Researcher: The target is a UPF0033 domain-containing protein from Hyphomicrobiales.

Target sequence: MTSIPLNLRGLKCPLPALRVRKALKGAAPGALFLVECTDPMAAIDIPNLMRETGDAIELSSSEGELLVFHIRKAAA

Starting nanobody, numbered sequentially along the chain: EVQLVESGGGLVQPGRSLTLSCAASGFISSNATMGWYRQAPGKQRELVAAINRGIPRYADSVKGRFTISRDNAKNSIYLQMNSLRPEDTALYYCAAFEFRLNQLYWGQGTQVTVSS

Folding the sequences together gives this model.
Amino acid sequence: MTSIPLNLRGLKCPLPALRVRKALKGAAPGALFLVECTDPMAAIDIPNLMRETGDAIELSSSEGELLVFHIRKAAA
Amino acid sequence: EVQLVESGGGLVQPGRSLTLSCAASGFISSNATMGWYRQAPGKQRELVAAINRGIPRYADSVKGRFTISRDNAKNSIYLQMNSLRPEDTALYYCAAFEFRLNQLYWGQGTQVTVSS
Repeated sequence: MTSIPLNLRGLKCPLPALRVRKALKGAAPGALFLVECTDPMAAIDIPNLMRETGDAIELSSSEGELLVFHIRKAAA
Repeated sequence: EVQLVESGGGLVQPGRSLTLSCAASGFISSNATMGWYRQAPGKQRELVAAINRGIPRYADSVKGRFTISRDNAKNSIYLQMNSLRPEDTALYYCAAFEFRLNQLYWGQGTQVTVSS
């Protein structure tokens, strides 16, 4: 399955989580997003958002300032 | 099983300082991101500060007054709060995200009250 890139580098809290919420709202079940952030606060905000929406983080990583999340829109 | 326990809250006068502590029981990797949220009565929960790999980030409302730090050996983070104002009054929560497990952990909160 192809991933949908979501480049959020340089954006500050709360913008990364808001952008993820907007993208997920319009996404089909099973859609996969590759999310890139550089704000450490996103590593708390984005997982917290997934708890609210019921969508899933399938992989995550932290390297230097770069934070990466593979986010799956919940299946029907 | 990981539990986060906050301490250091209390009642203080405006302009004074407090240090909050958050200790993790169980294993949290040194790569985890840890941070502090706060929630005042009738307000939305607000992320105050976070730290990852030694890189701190702060909400604009606390920049220059609050400092987050982490001691990996003690599995703990701290929030030094200087020049406290009445609007800093809130329940302060510790949070941690473990990248290896994709797991978010929360504490129970510690109350900070800034009042004359």

Modeller: All structures and binding effects here are computational predictions, not experimental measurements.

Researcher: Is the nanobody predicted to bind more tightly or more loosely with F99L?

Modeller: More loosely. The binder's Phe99, in CDR3, lies against target Ala43, Ser60, Ser61, Ser62, Leu67 and Phe69. Leucine keeps the backbone hydrogen bond to Ser60 but reaches only Ser60 and Ser61, so lost hydrophobic contact is the likely cost.

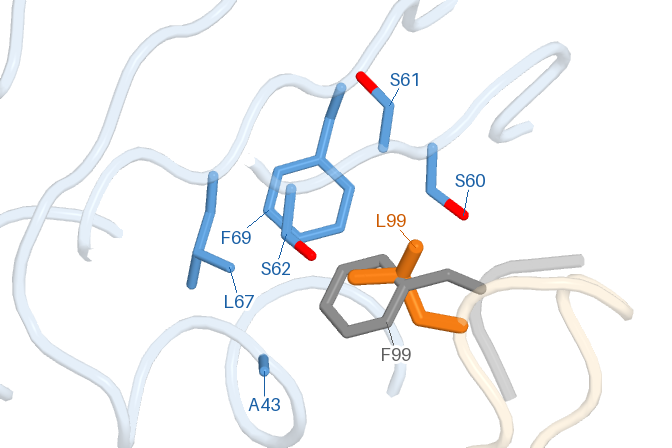
F99L with target Ser60, Leu67 and Phe69, showing the old side chain in gray, the new in orange and target residues in blue. Only one of the repeated predictions is pictured each time, with dashes for its possible hydrogen bonds; some don't hold up in repeat predictions, and the text doesn't count them.

Researcher: Does N102D make a stronger or weaker binder than the best design so far?

Modeller: Neither; predicted binding is about equal, so asparagine stays. In this CDR3 position, aspartate still touches target Ile57 and Leu59 and hydrogen-bonds to Ser60. It loses a bond to the target's Glu58 backbone, which appears dispensable.

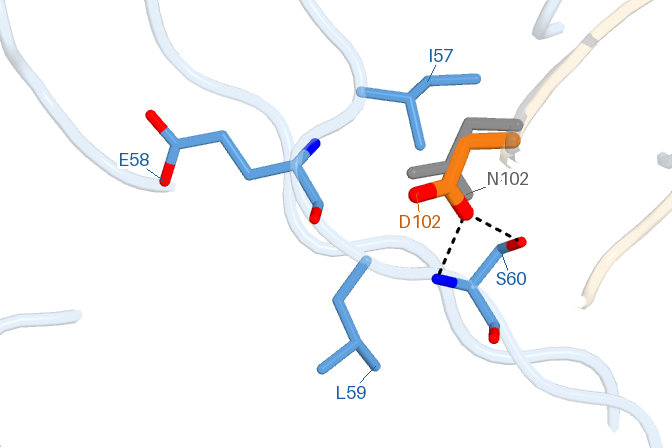
N102D with target Ile57, Glu58, Leu59 and Ser60.

Researcher: Is L104W predicted to bind more strongly?

Modeller: No, it is expected to bind more weakly. Leu104 in CDR3 rests against the target's helical Ile44, Pro47 and Asn48. Tryptophan adds target Arg51, but binder Trp106 loses Asn48, and binder Tyr37 shifts its hydrogen bond from target Asp45 to the Ile44 backbone. The bulky ring may disturb its neighbors.

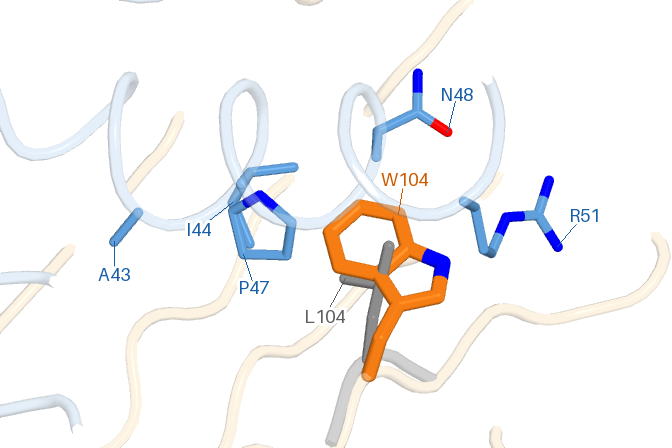
L104W with target Ile44, Pro47, Asn48 and Arg51.

Researcher: Is F99I better, worse or the same?

Modeller: About the same in the predictions, so phenylalanine stays. Isoleucine gives up target Ala43 but keeps the other contacts, including Leu67 and Phe69, which leucine misses. Reaching that hydrophobic pair seems to matter more than having an aromatic ring.

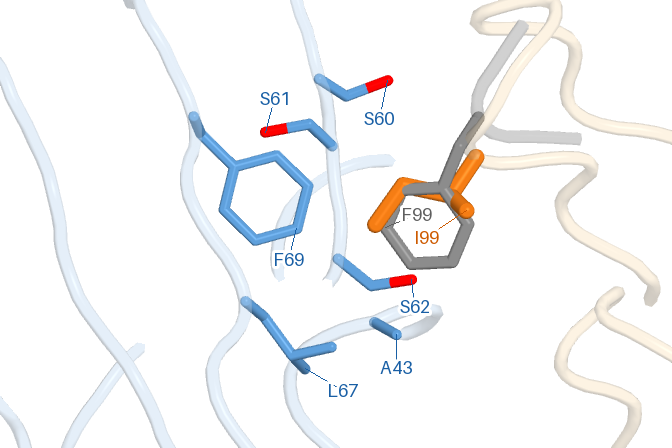
F99I with target Ala43, Ser60, Leu67 and Phe69.

Researcher: Any binding benefit from A50R?

Modeller: None; it is a large predicted liability. The binder's small Ala50, in CDR2, sits against target Met41. Arginine yields no reliable model of the complex, so its contacts are unknown, but a long, charged side chain probably cannot fit here.

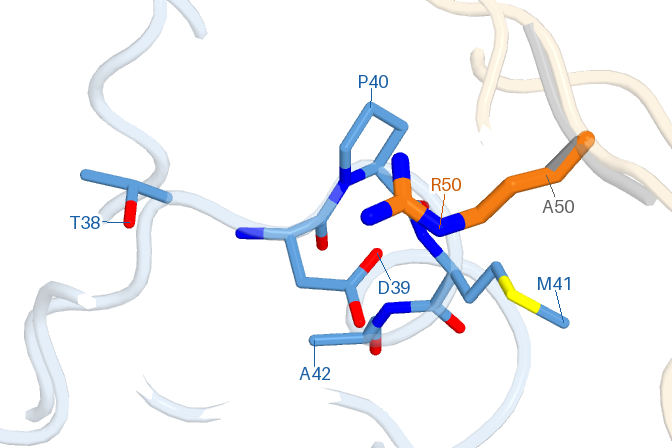
A50R laid onto the earlier design's pose, with target Asp39, Pro40 and Met41.

Researcher: What is the verdict on L104D?

Modeller: Strongly detrimental to predicted binding, and again the nanobody cannot be placed with confidence. Aspartate would put a charge where leucine covers target Ile44 and Pro47, and nonpolar surfaces offer little to replace the water around a charge.

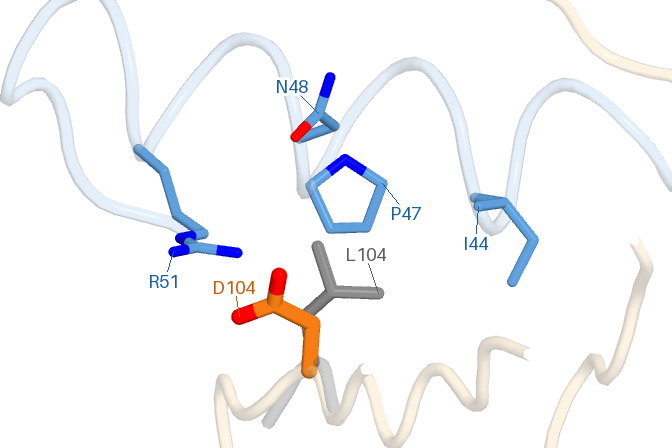
L104D laid onto the earlier design's pose, with target Ile44, Pro47, Asn48 and Arg51.

Researcher: Does N52V tighten or loosen binding?

Modeller: It is predicted to loosen it. Asn52 in CDR2 hydrogen-bonds to target Ser62. Valine instead touches target Pro40 and Ala43, while binder Ala50 loses its contact with target Met41. The new nonpolar contacts apparently do not repay those losses.

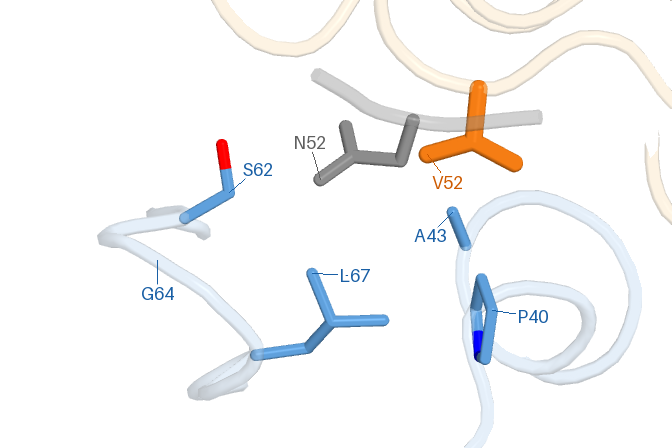
N52V with target Pro40, Ala43 and Ser62.

Researcher: Is the F99N design a stronger binder or a weaker one?

Modeller: A far weaker one, by prediction, with no dependable bound arrangement. Small, polar asparagine is probably a poor partner for target Leu67 and Phe69, which phenylalanine and isoleucine both cover.

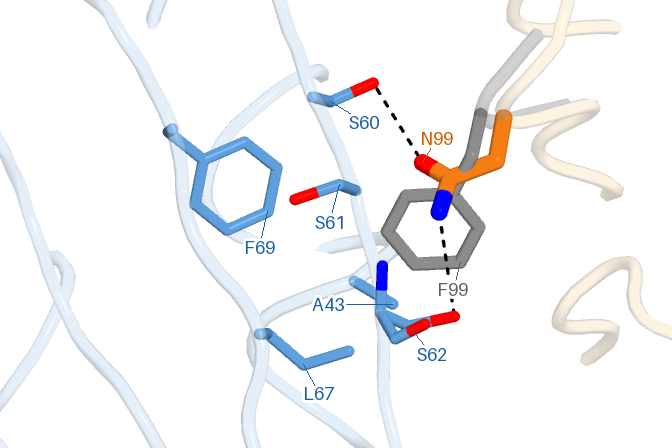
F99N with target Ser60, Leu67 and Phe69.

Researcher: Is R57F expected to strengthen binding?

Modeller: No, modelled binding weakens. The binder's Arg57, in CDR2, lies along target Asp39, Pro40 and Met41. Phenylalanine keeps the latter two but loses Asp39, suggesting that this acidic residue prefers a polar neighbor.

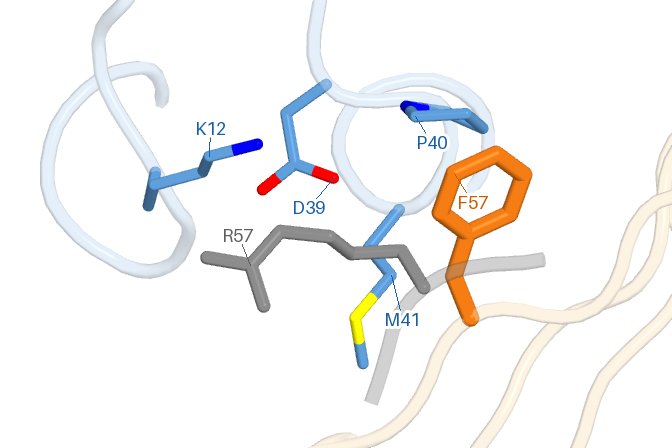
R57F with target Lys12, Asp39, Pro40 and Met41.

Researcher: How does N102Y compare with the best design so far?

Modeller: It is predicted to be about the same, and is not kept. Tyrosine lies along target Ile57, Glu58 and Leu59, keeping the Glu58 backbone hydrogen bond but losing those to Ser60. This strand seems to accept quite different side chains.

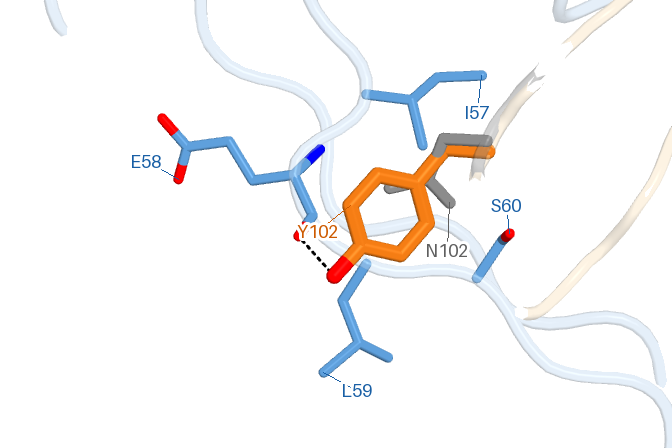
N102Y with target Ile57, Glu58, Leu59 and Ser60.

Researcher: Does L101T bring any benefit?

Modeller: Yes, a predicted benefit, and it joins the best design so far. Neither leucine nor threonine at this CDR3 position touches the target consistently, so the contacts do not explain the gain.

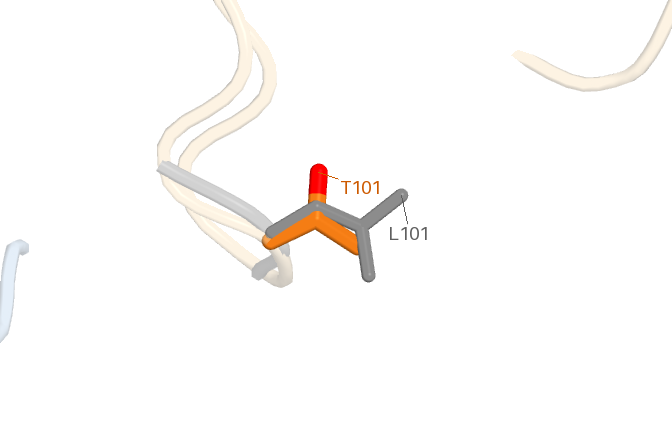
L101T, with no target residue close enough to be drawn.

Researcher: And the verdict on adding N31E?

Modeller: Neutral in the predictions, so it is left out. Both side chains at this CDR1 position only graze target Ser62. Elsewhere, binder Arg57 gains a salt bridge to target Asp39 but also nears the target's positive Lys12, and these effects may cancel.

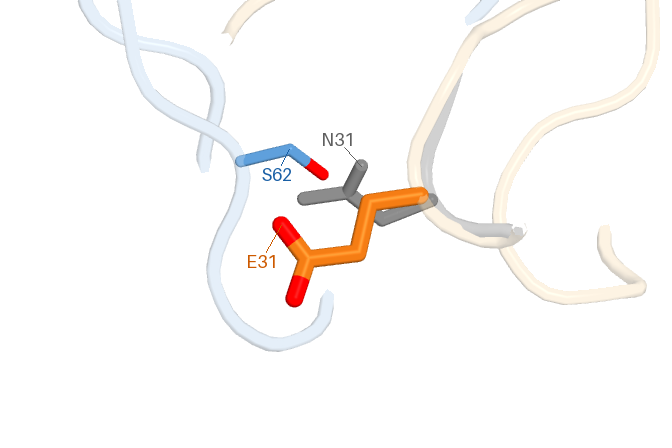
N31E with target Ser62.

Researcher: Is binding tighter or looser with T33V?

Modeller: Tighter, as modelled, and it is carried forward with L101T. Thr33 in CDR1 touches target Ala43 and Ile44, whereas valine meets Pro40 and Ala43. Replacing a hydroxyl with a methyl plausibly suits this nonpolar patch. Binder Asn52 and Arg53 also gain hydrogen bonds to the target's Gly64 backbone, with Asn52 releasing Ser62.

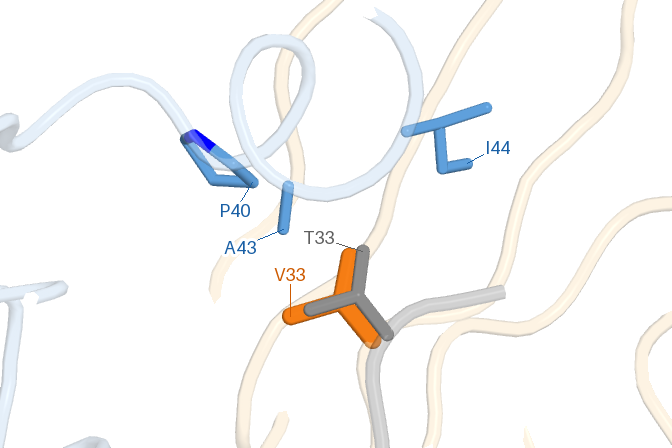
T33V with target Pro40, Ala43 and Ile44.

Researcher: Does F97H make that design stronger or weaker?

Modeller: Weaker, according to the prediction. Phe97 in CDR3 nestles among target Pro47, Ile57, Ser60 and Phe69. Histidine touches Ala43 and Pro47 and hydrogen-bonds to Ser60, but loses Ile57 and Phe69, while binder Phe99 loses its backbone bond to Ser60. A hydrophobic ring appears to fit better.

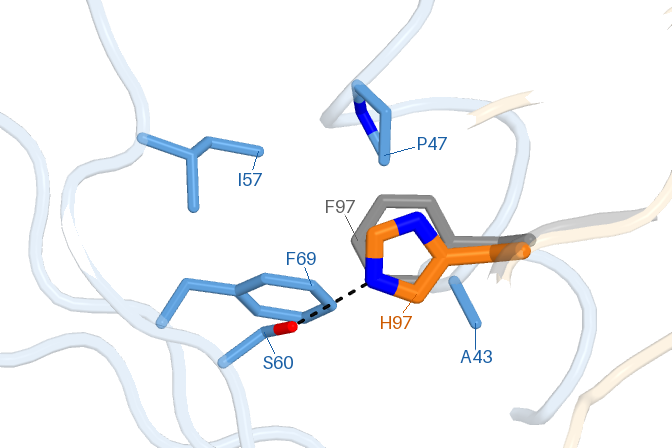
F97H with target Pro47, Ile57, Ser60 and Phe69.

Researcher: Is R53F predicted to bind more strongly?

Modeller: No, computed binding is weaker. Arg53 in CDR2 hydrogen-bonds to target Ser62 and the backbones of Ser62 and Gly64. Phenylalanine's ring cannot donate such bonds and scarcely reaches Ser62. Binder Asn52 also loses its Gly64 bond, which may add to the cost.

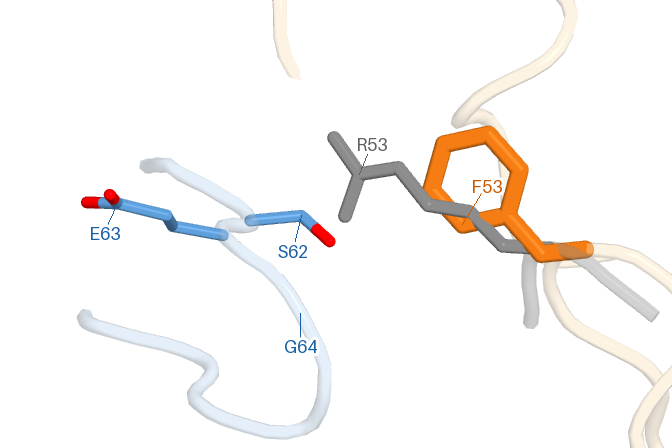
R53F with target Ser62, Glu63 and Gly64.

Researcher: Is R53E better, worse or the same?

Modeller: Predicted to be worse than the best design so far. Glutamate only brushes target Ser62, and the same hydrogen bonds disappear. Polarity alone seems insufficient; arginine's reach and hydrogen-bond donors probably matter.

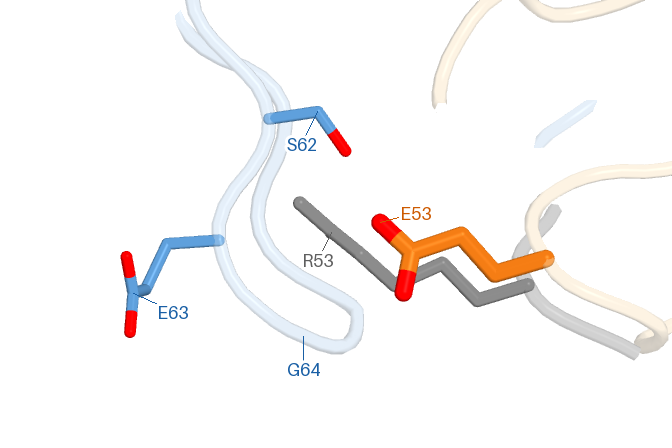
R53E with target Ser62, Glu63 and Gly64.

Researcher: Any benefit from R57S?

Modeller: Yes, a predicted gain, and it is kept. In the design it improves on, binder Arg57 touches target Pro40, Met41 and Lys12, bringing positive charges together. Serine keeps Pro40 and hydrogen-bonds to target Asp39. Phenylalanine also lacks the charge yet fares poorly, so the new bond probably matters beyond any relief of repulsion.

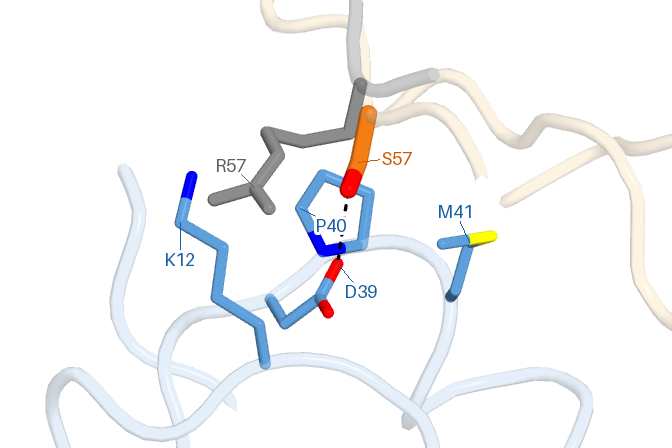
R57S with target Lys12, Asp39, Pro40 and Met41.

Researcher: Which design is best overall?

Modeller: The one combining T33V, R57S and L101T. It is predicted to bind far better than the starting nanobody, with a confidently modelled interface.

Final sequence: EVQLVESGGGLVQPGRSLTLSCAASGFISSNAVMGWYRQAPGKQRELVAAINRGIPSYADSVKGRFTISRDNAKNSIYLQMNSLRPEDTALYYCAAFEFRTNQLYWGQGTQVTVSS

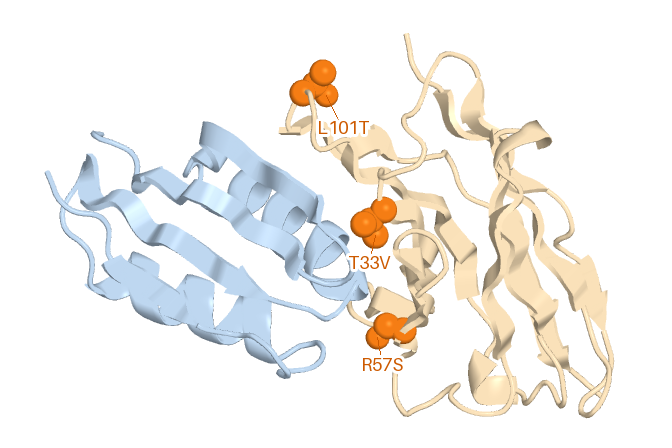
The whole final complex, with the target pale blue, the binder pale orange and the side chains from T33V, R57S and L101T as orange spheres.

Researcher: What does this target want from a binder?

Modeller: The predictions favor a hydrophobic center. Binder Phe97 and either phenylalanine or isoleucine at 99 cover the target's strands around Phe69, while binder Val33 and Leu104 cover the helical surface from Pro40 to Asn48.

Around that center, they favor hydrogen bonds from CDR2: Asn52 and Arg53 toward the target's Ser62 and Gly64 region, and a small, polar Ser57 toward target Asp39. Binder Thr101 is favored for unclear reasons, and positions 31 and 102 tolerate the substitutions tried.

They argue most strongly against arginine at the binder's small Ala50, aspartate at 104 and asparagine at 99. They also disfavor tryptophan at 104, leucine at 99, histidine at 97, and side chains that cannot donate hydrogen bonds at 52, 53 or 57.